# Tuning a minibinder against an addiction module killer protein

The starting design is an 85-residue minibinder that lays its helices 2 and 4 against an addiction module killer protein from Halobacteriovoraceae.

Target: MKIIKSSKFHKWYKKIDLTQKIQADVRITRILVDSHFGVFKKIDDIYELKFKTGLRVYYSFDGLQLILLLNGGRKNTKRDQNNDIEQAKVIYEEYLNGKSI

Starting binder: DVEEDKAVEKLDWSGFSPYMALLARRLIHIIRLLRKSSVRLSRKFRKSGRRIARAFKNGKISDKQFRRDLRSWLDDVNDQVDAEQ

Predicted structure:
Amino acid sequence: MKIIKSSKFHKWYKKIDLTQKIQADVRITRILVDSHFGVFKKIDDIYELKFKTGLRVYYSFDGLQLILLLNGGRKNTKRDQNNDIEQAKVIYEEYLNGKSI
Amino acid sequence: DVEEDKAVEKLDWSGFSPYMALLARRLIHIIRLLRKSSVRLSRKFRKSGRRIARAFKNGKISDKQFRRDLRSWLDDVNDQVDAEQ
Repeated sequence: MKIIKSSKFHKWYKKIDLTQKIQADVRITRILVDSHFGVFKKIDDIYELKFKTGLRVYYSFDGLQLILLLNGGRKNTKRDQNNDIEQAKVIYEEYLNGKSI
Repeated sequence: DVEEDKAVEKLDWSGFSPYMALLARRLIHIIRLLRKSSVRLSRKFRKSGRRIARAFKNGKISDKQFRRDLRSWLDDVNDQVDAEQ
């Protein structure tokens, strides 16, 4: 099993604080341990991790061997949340089309 | 404790399955973040995390037991971090 991080996710991850990094990485690793058994909101073949702080992480899978970390954000408004979801869909479609993400 | 944290960061996982190596590297990555953080009980979590990593590296626990121990450890860290938010 591998983790692929999009450039958008990487930029987001660099700017969140250390406690938020730990929170995100613990939850991501918990998913890896459970092999997809977590409770998640599914959005057109992408999944959403929700945090108490309002942080969001969007991810998907390519088979049983690969998790794709698409992007992250914060729940501020419905407009911002929709933009993050649409961007995650674009990144996922680019990956499916063989593009580097 | 800092020297022990740095020592586990140098552990080589090339002899393990790709999945188990990934999990081990994720554990060690989180230990490194905890070392730099102000999370309460960071020292406790780093100590227990190192114990799990070394036990697995040295063949003292199985893949299944490592996954179980790692799962419990992650839940404990998550609970602490969430309580601080």

Both binder helices contact the target helix running from L18 to V33. Helix 2 also reaches the target's N-terminus, while helix 4 forms salt bridges with target R30 and D34. All structures and binding changes here are computational predictions, not experimental observations.

Each round makes replacements in the running best, initially the starting design. Replaced residues belong to the binder, and their contact partners to the target.

## Helix 2 and the surface around target D25

Round 1 tries H29->K + V39->I. H29 hydrogen-bonds to target Y13 and D25, and V39 grazes T19 and I22. The pair is predicted to be neutral and is dropped. K29 keeps the Y13 bond and forms a salt bridge with D25, but nearby target K5 may offset that attraction. I39 rests against I22.

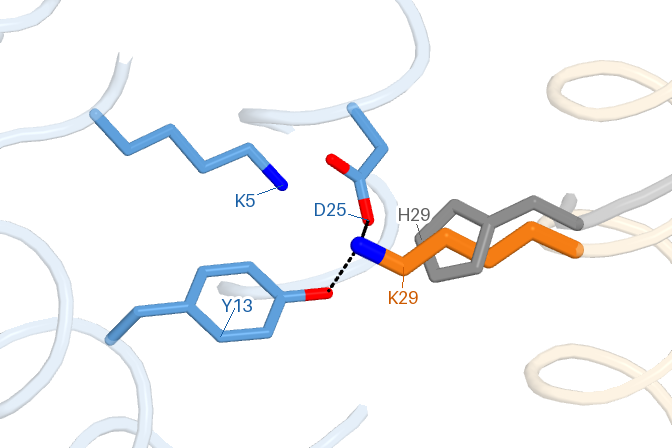
H29->K near target K5, Y13 and D25, with the old side chain gray, the new one orange and target residues blue. Throughout, dashed lines are the polar contacts of just the one model drawn; the discussion ignores those that don't recur across predictions.

Round 2 is R26->E + L33->K. R26 bridges to target D25, hydrogen-bonds to T29 and lies against I3 and L32, while L33 touches L18, K21 and I22. Predicted affinity holds steady, so neither is kept. E26 retains only T29 contact, but K33 forms its own D25 salt bridge, possibly compensating.

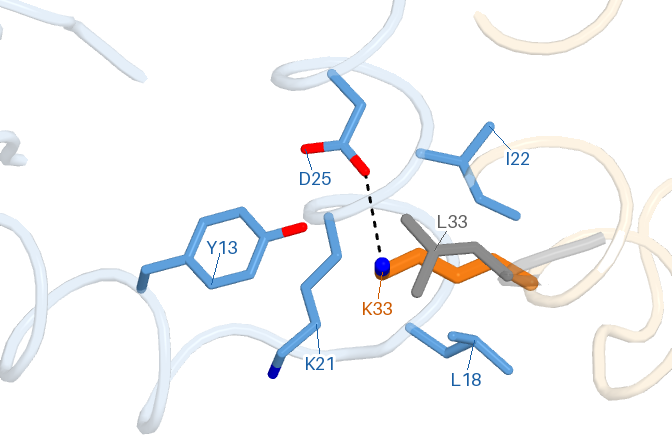
L33->K with target Y13, L18, K21, I22 and D25.

Round 3 combines A7->E, at a position with no lasting target contact, with H29->K, replacing the partner of target Y13 and D25. Binding is predicted to stay level, and the start remains the running best. E7 stays off the interface, and K29 repeats its round 1 contacts.

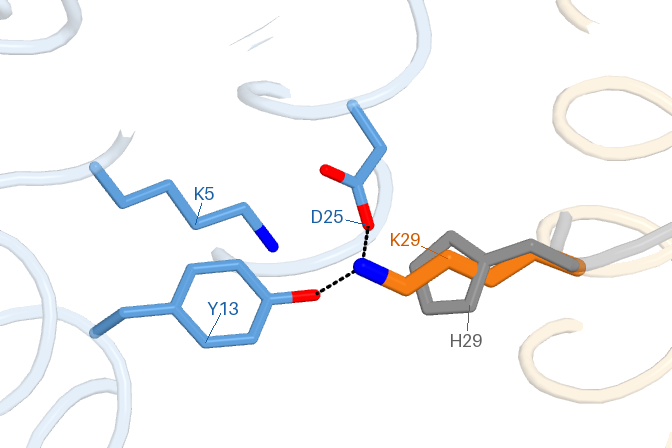
H29->K beside target K5, Y13 and D25.

In round 4, R26->K + D75->Q alters the salt bridge partners of target D25 and R30, respectively. The variant is expected to bind about equally well and is set aside. K26 preserves its bridge and Q75 hydrogen-bonds to R30, so both charged target residues still have polar partners, which probably cushions the change.

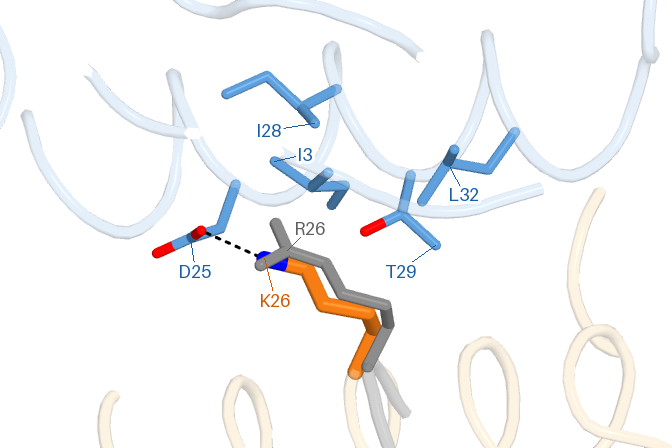
R26->K with target I3, D25, I28, T29 and L32.

## Along the target helix, from I22 to V33

Round 5 makes I30->P + L34->Q. I30 sits against target D25 and V26, and L34 against I22. Predicted affinity decreases sharply, and the variant is rejected. No reliable bound arrangement emerges, so its contacts are unknown. Proline may disrupt helix 2, and glutamine is a poor match for a nonpolar patch, but their effects cannot be separated.

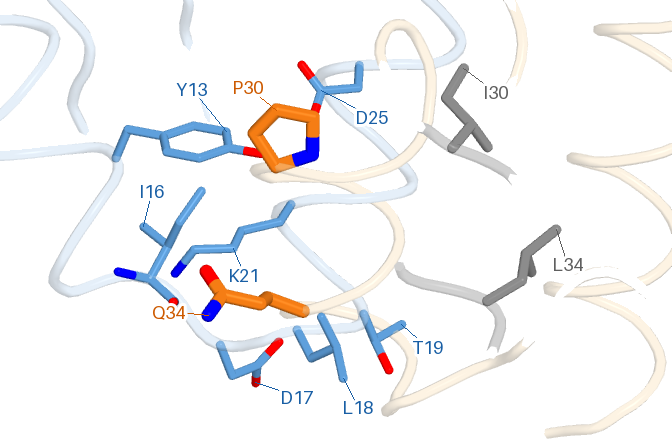
I30->P + L34->Q laid onto the earlier design's pose, near target residues including L18, K21 and D25.

Round 6 tests R67->A + D75->A. R67 hydrogen-bonds to the backbone of target V33, and D75 pairs with R30. This is predicted to diminish binding and is discarded. Alanine can make neither interaction, and binder L22 also loses target M1 and I3. Unlike in round 4, position 75 offers R30 no polar partner, though the loss of R67 could matter as much.

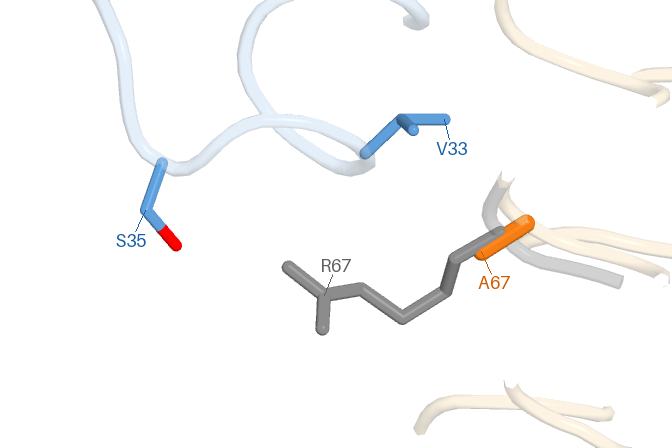
R67->A beside target V33 and S35.

## The rim near target Y13 and L18

Round 7 brings H29->G + K36->E. H29 bonds to target Y13 and D25, whereas K36 only brushes L18. Predicted affinity is essentially unchanged, and the pair is not adopted. G29 loses the histidine's contacts and E36 stays marginal, suggesting those hydrogen bonds add little net benefit.

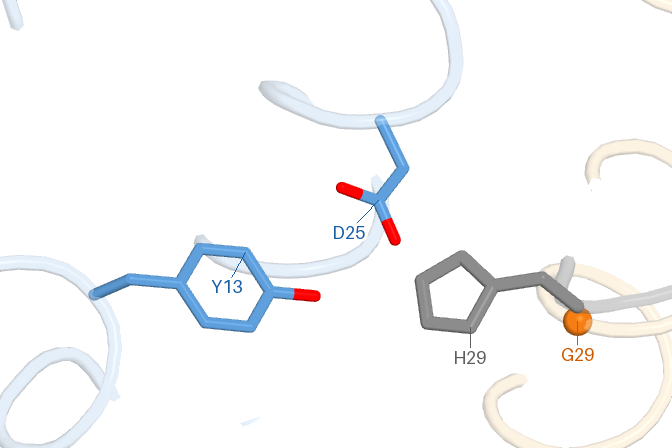
H29->G with target Y13 and D25.

Round 8 is V8->I + V39->I + K60->E. Of the three, only V39 approaches the target, lightly, at T19 and I22. The set is predicted to be neutral and is left behind. I39 again meets I22, apparently too small a gain to matter, and the other two stay clear of the target.

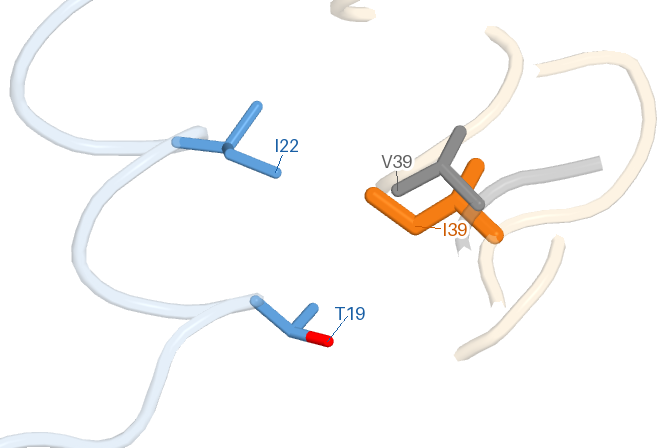
V39->I near target T19 and I22.

## The target's N-terminus and neighboring helix

Round 9 tries L22->R + N78->Q. L22 nestles against target M1, I3 and L32, and N78 touches V26. Predicted affinity increases, making this the new running best. R22 lies along target K2, while Q78 only skims V26 and R27. Arginine may suit an exposed edge better than leucine, but the contacts do not really explain the gain.

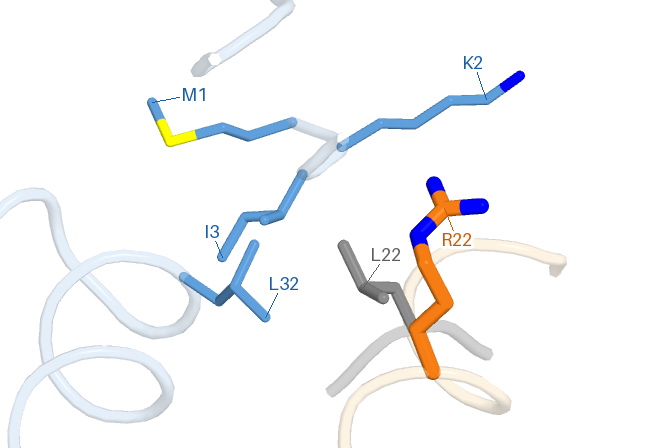
L22->R among target M1, K2, I3 and L32.

Round 10 adds L33->I + D82->R to that design. L33 now touches target K21 and I22, and D82 hydrogen-bonds to Q23 and contacts K52. No real change in binding is predicted, so both are dropped. I33 keeps I22, while R82 loses the Q23 bond and puts positive charge near K52. The lost contacts seem dispensable.

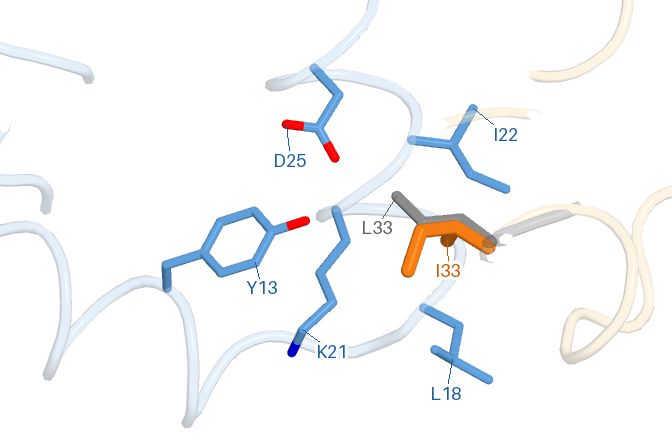
L33->I with target Y13, L18, K21, I22 and D25.

Round 11 combines Y19->G + L33->K + R71->Y. Y19 hydrogen-bonds to the backbone of target L32 and V33, L33 touches K21 and I22, and R71 lies against R30 and bridges to D34. The result is expected to be a much weaker binder and is rejected. G19 loses contact, and Y71 hydrogen-bonds to R30 but gives up the D34 bridge. K33 pairs with D25, while binder R26 loses its bridge there and H29 its hydrogen bonds. Since K33 is tolerated in round 2, albeit alongside E26, suspicion falls more on the helix-loosening glycine or the lost R71 charge.

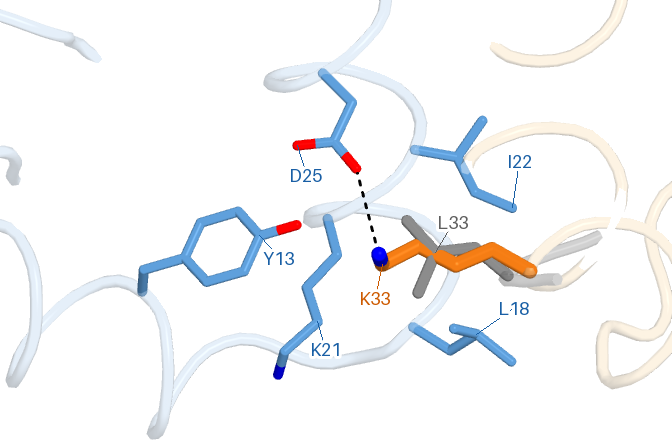
L33->K amid target Y13, L18, K21, I22 and D25.

Round 12 makes R22->L + H29->G + Q78->N. R22 touches target K2, H29 bonds to Y13 and D25, and Q78 skims V26 and R27. These replacements are predicted to be deleterious and are not kept. L22 and N78 regain their original contacts, and G29 makes none. Given round 7, undoing round 9 is the likelier cause.

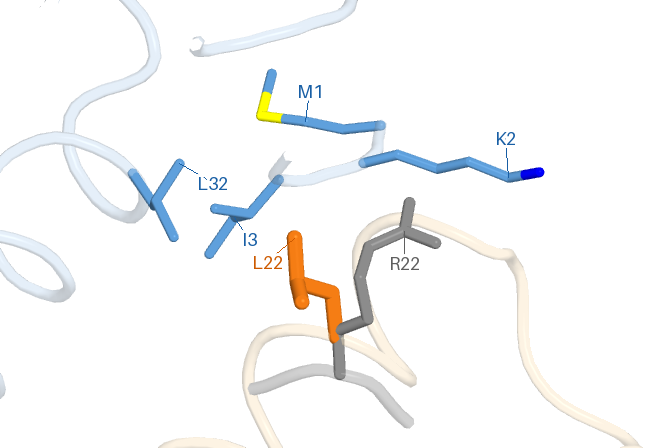
R22->L with target M1, K2, I3 and L32.

Round 13 uses R22->L + H29->Y, again replacing the partners of target K2 and of Y13 and D25. Predicted affinity decreases, so the round 9 design stands. L22 returns to M1, I3 and L32, and Y29 keeps the Y13 bond but not the one to D25. Q78 is still present, which points toward R22 as the useful part of round 9, although Y29 clouds the comparison.

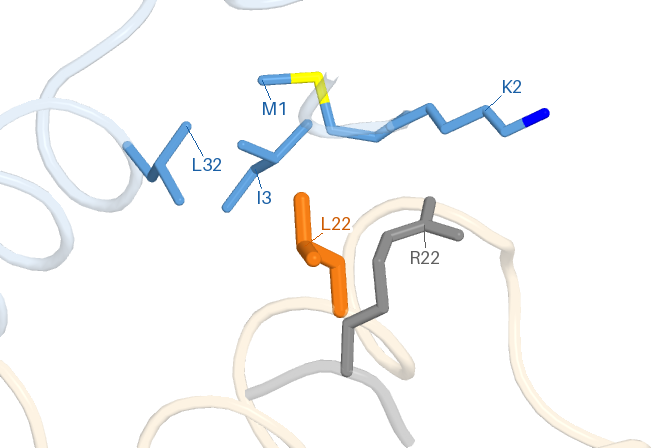
R22->L beside target M1, K2, I3 and L32.

## Around target V26, T29 and L32

Round 14 is I30->M + V77->N + Q85->E. I30 contacts target D25 and V26, V77 contacts V26, and Q85 rests on T53. A weaker binder is expected, and the set is discarded. M30 extends to T29 and E85 gains a hydrogen bond to Q23, but N77 places a polar amide against V26. Disturbing the nonpolar cover of V26 is a plausible cause.

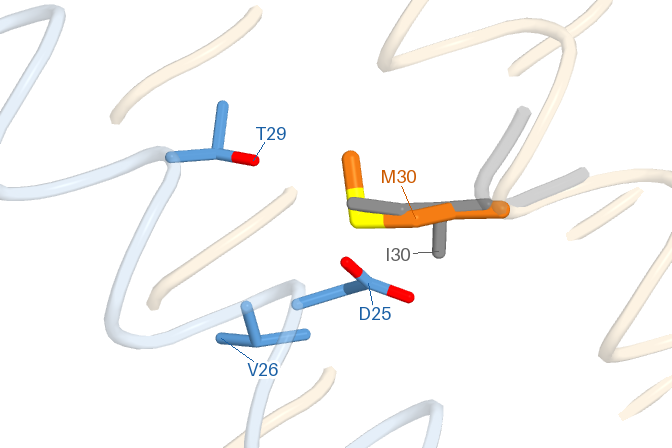
I30->M with target D25, V26 and T29.

Round 15 tries L23->M + Q85->N. L23 lies against target L32 and V33, and Q85 against T53. The predicted effect is negligible, leaving the running best in place. M23 covers the same hydrophobic pair, and N85 largely lets go of T53, suggesting that this terminal contact is minor.

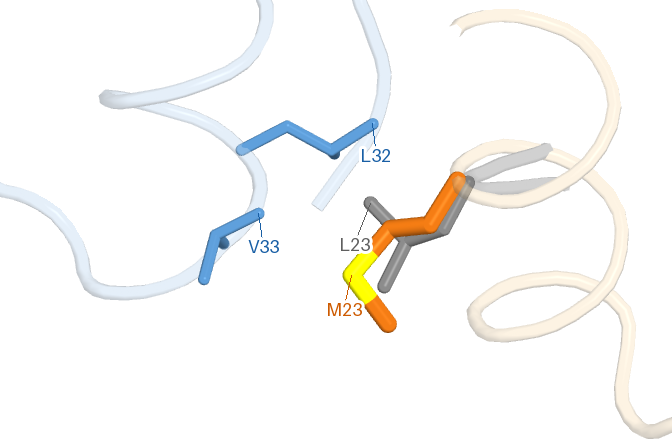
L23->M against target L32 and V33.

Round 16 makes Y19->Q + R26->W + L33->V. Y19 bonds to the backbone of target L32 and V33. R26 bridges to D25, contacts I28, T29 and L32, and sits near K5, while L33 touches K21 and I22. The combination is predicted to boost binding and becomes the running best. W26 spreads across K5, D25, I28, T29 and L32, Q19 just grazes M1, and binder V33 keeps I22. The broad ring may bury more surface while removing repulsion from K5, but no variant isolates it.

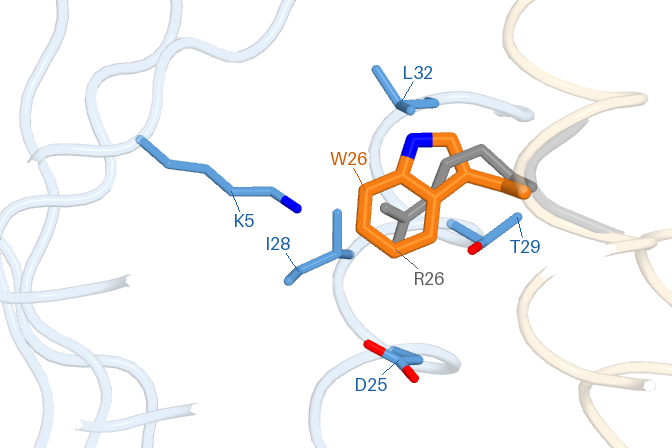
R26->W with target K5, D25, I28, T29 and L32.

## What the target wants from a binder

The best design overall comes from round 16 and carries Y19->Q + L22->R + R26->W + L33->V + N78->Q. It has a confidently modelled interface and is predicted to bind far more strongly than the start.

Final binder: DVEEDKAVEKLDWSGFSPQMARLARWLIHIIRVLRKSSVRLSRKFRKSGRRIARAFKNGKISDKQFRRDLRSWLDDVQDQVDAEQ

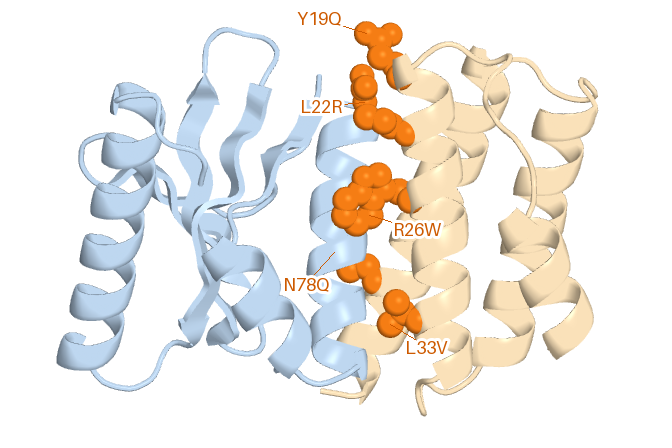
The final complex, with the target pale blue, the binder pale orange and side chains that differ from the start as orange spheres.

The predictions favor nonpolar cover along the target helix. Binder I30, L74 and V77 surround target V26, binder L23 and L70 meet target V33, and binder V33 and L34 meet target I22. Position 23 also accepts methionine, and position 33 is fairly permissive. Tryptophan at 26 and arginine at 22 are the preferred choices, though each arrives with other replacements.

On helix 4, the predictions favor keeping R67, R71 and a polar residue at 75, facing the target's V33 backbone, D34 and R30, respectively. Salt bridges to target D25 appear optional, and binder positions 29 and 39 seem to offer little to gain.

Going by the combinations that lower predicted affinity, avoid proline at 30, glycine at 19, polar residues at 34 or 77, leucine at 22, and stripping the polar side chains from helix 4.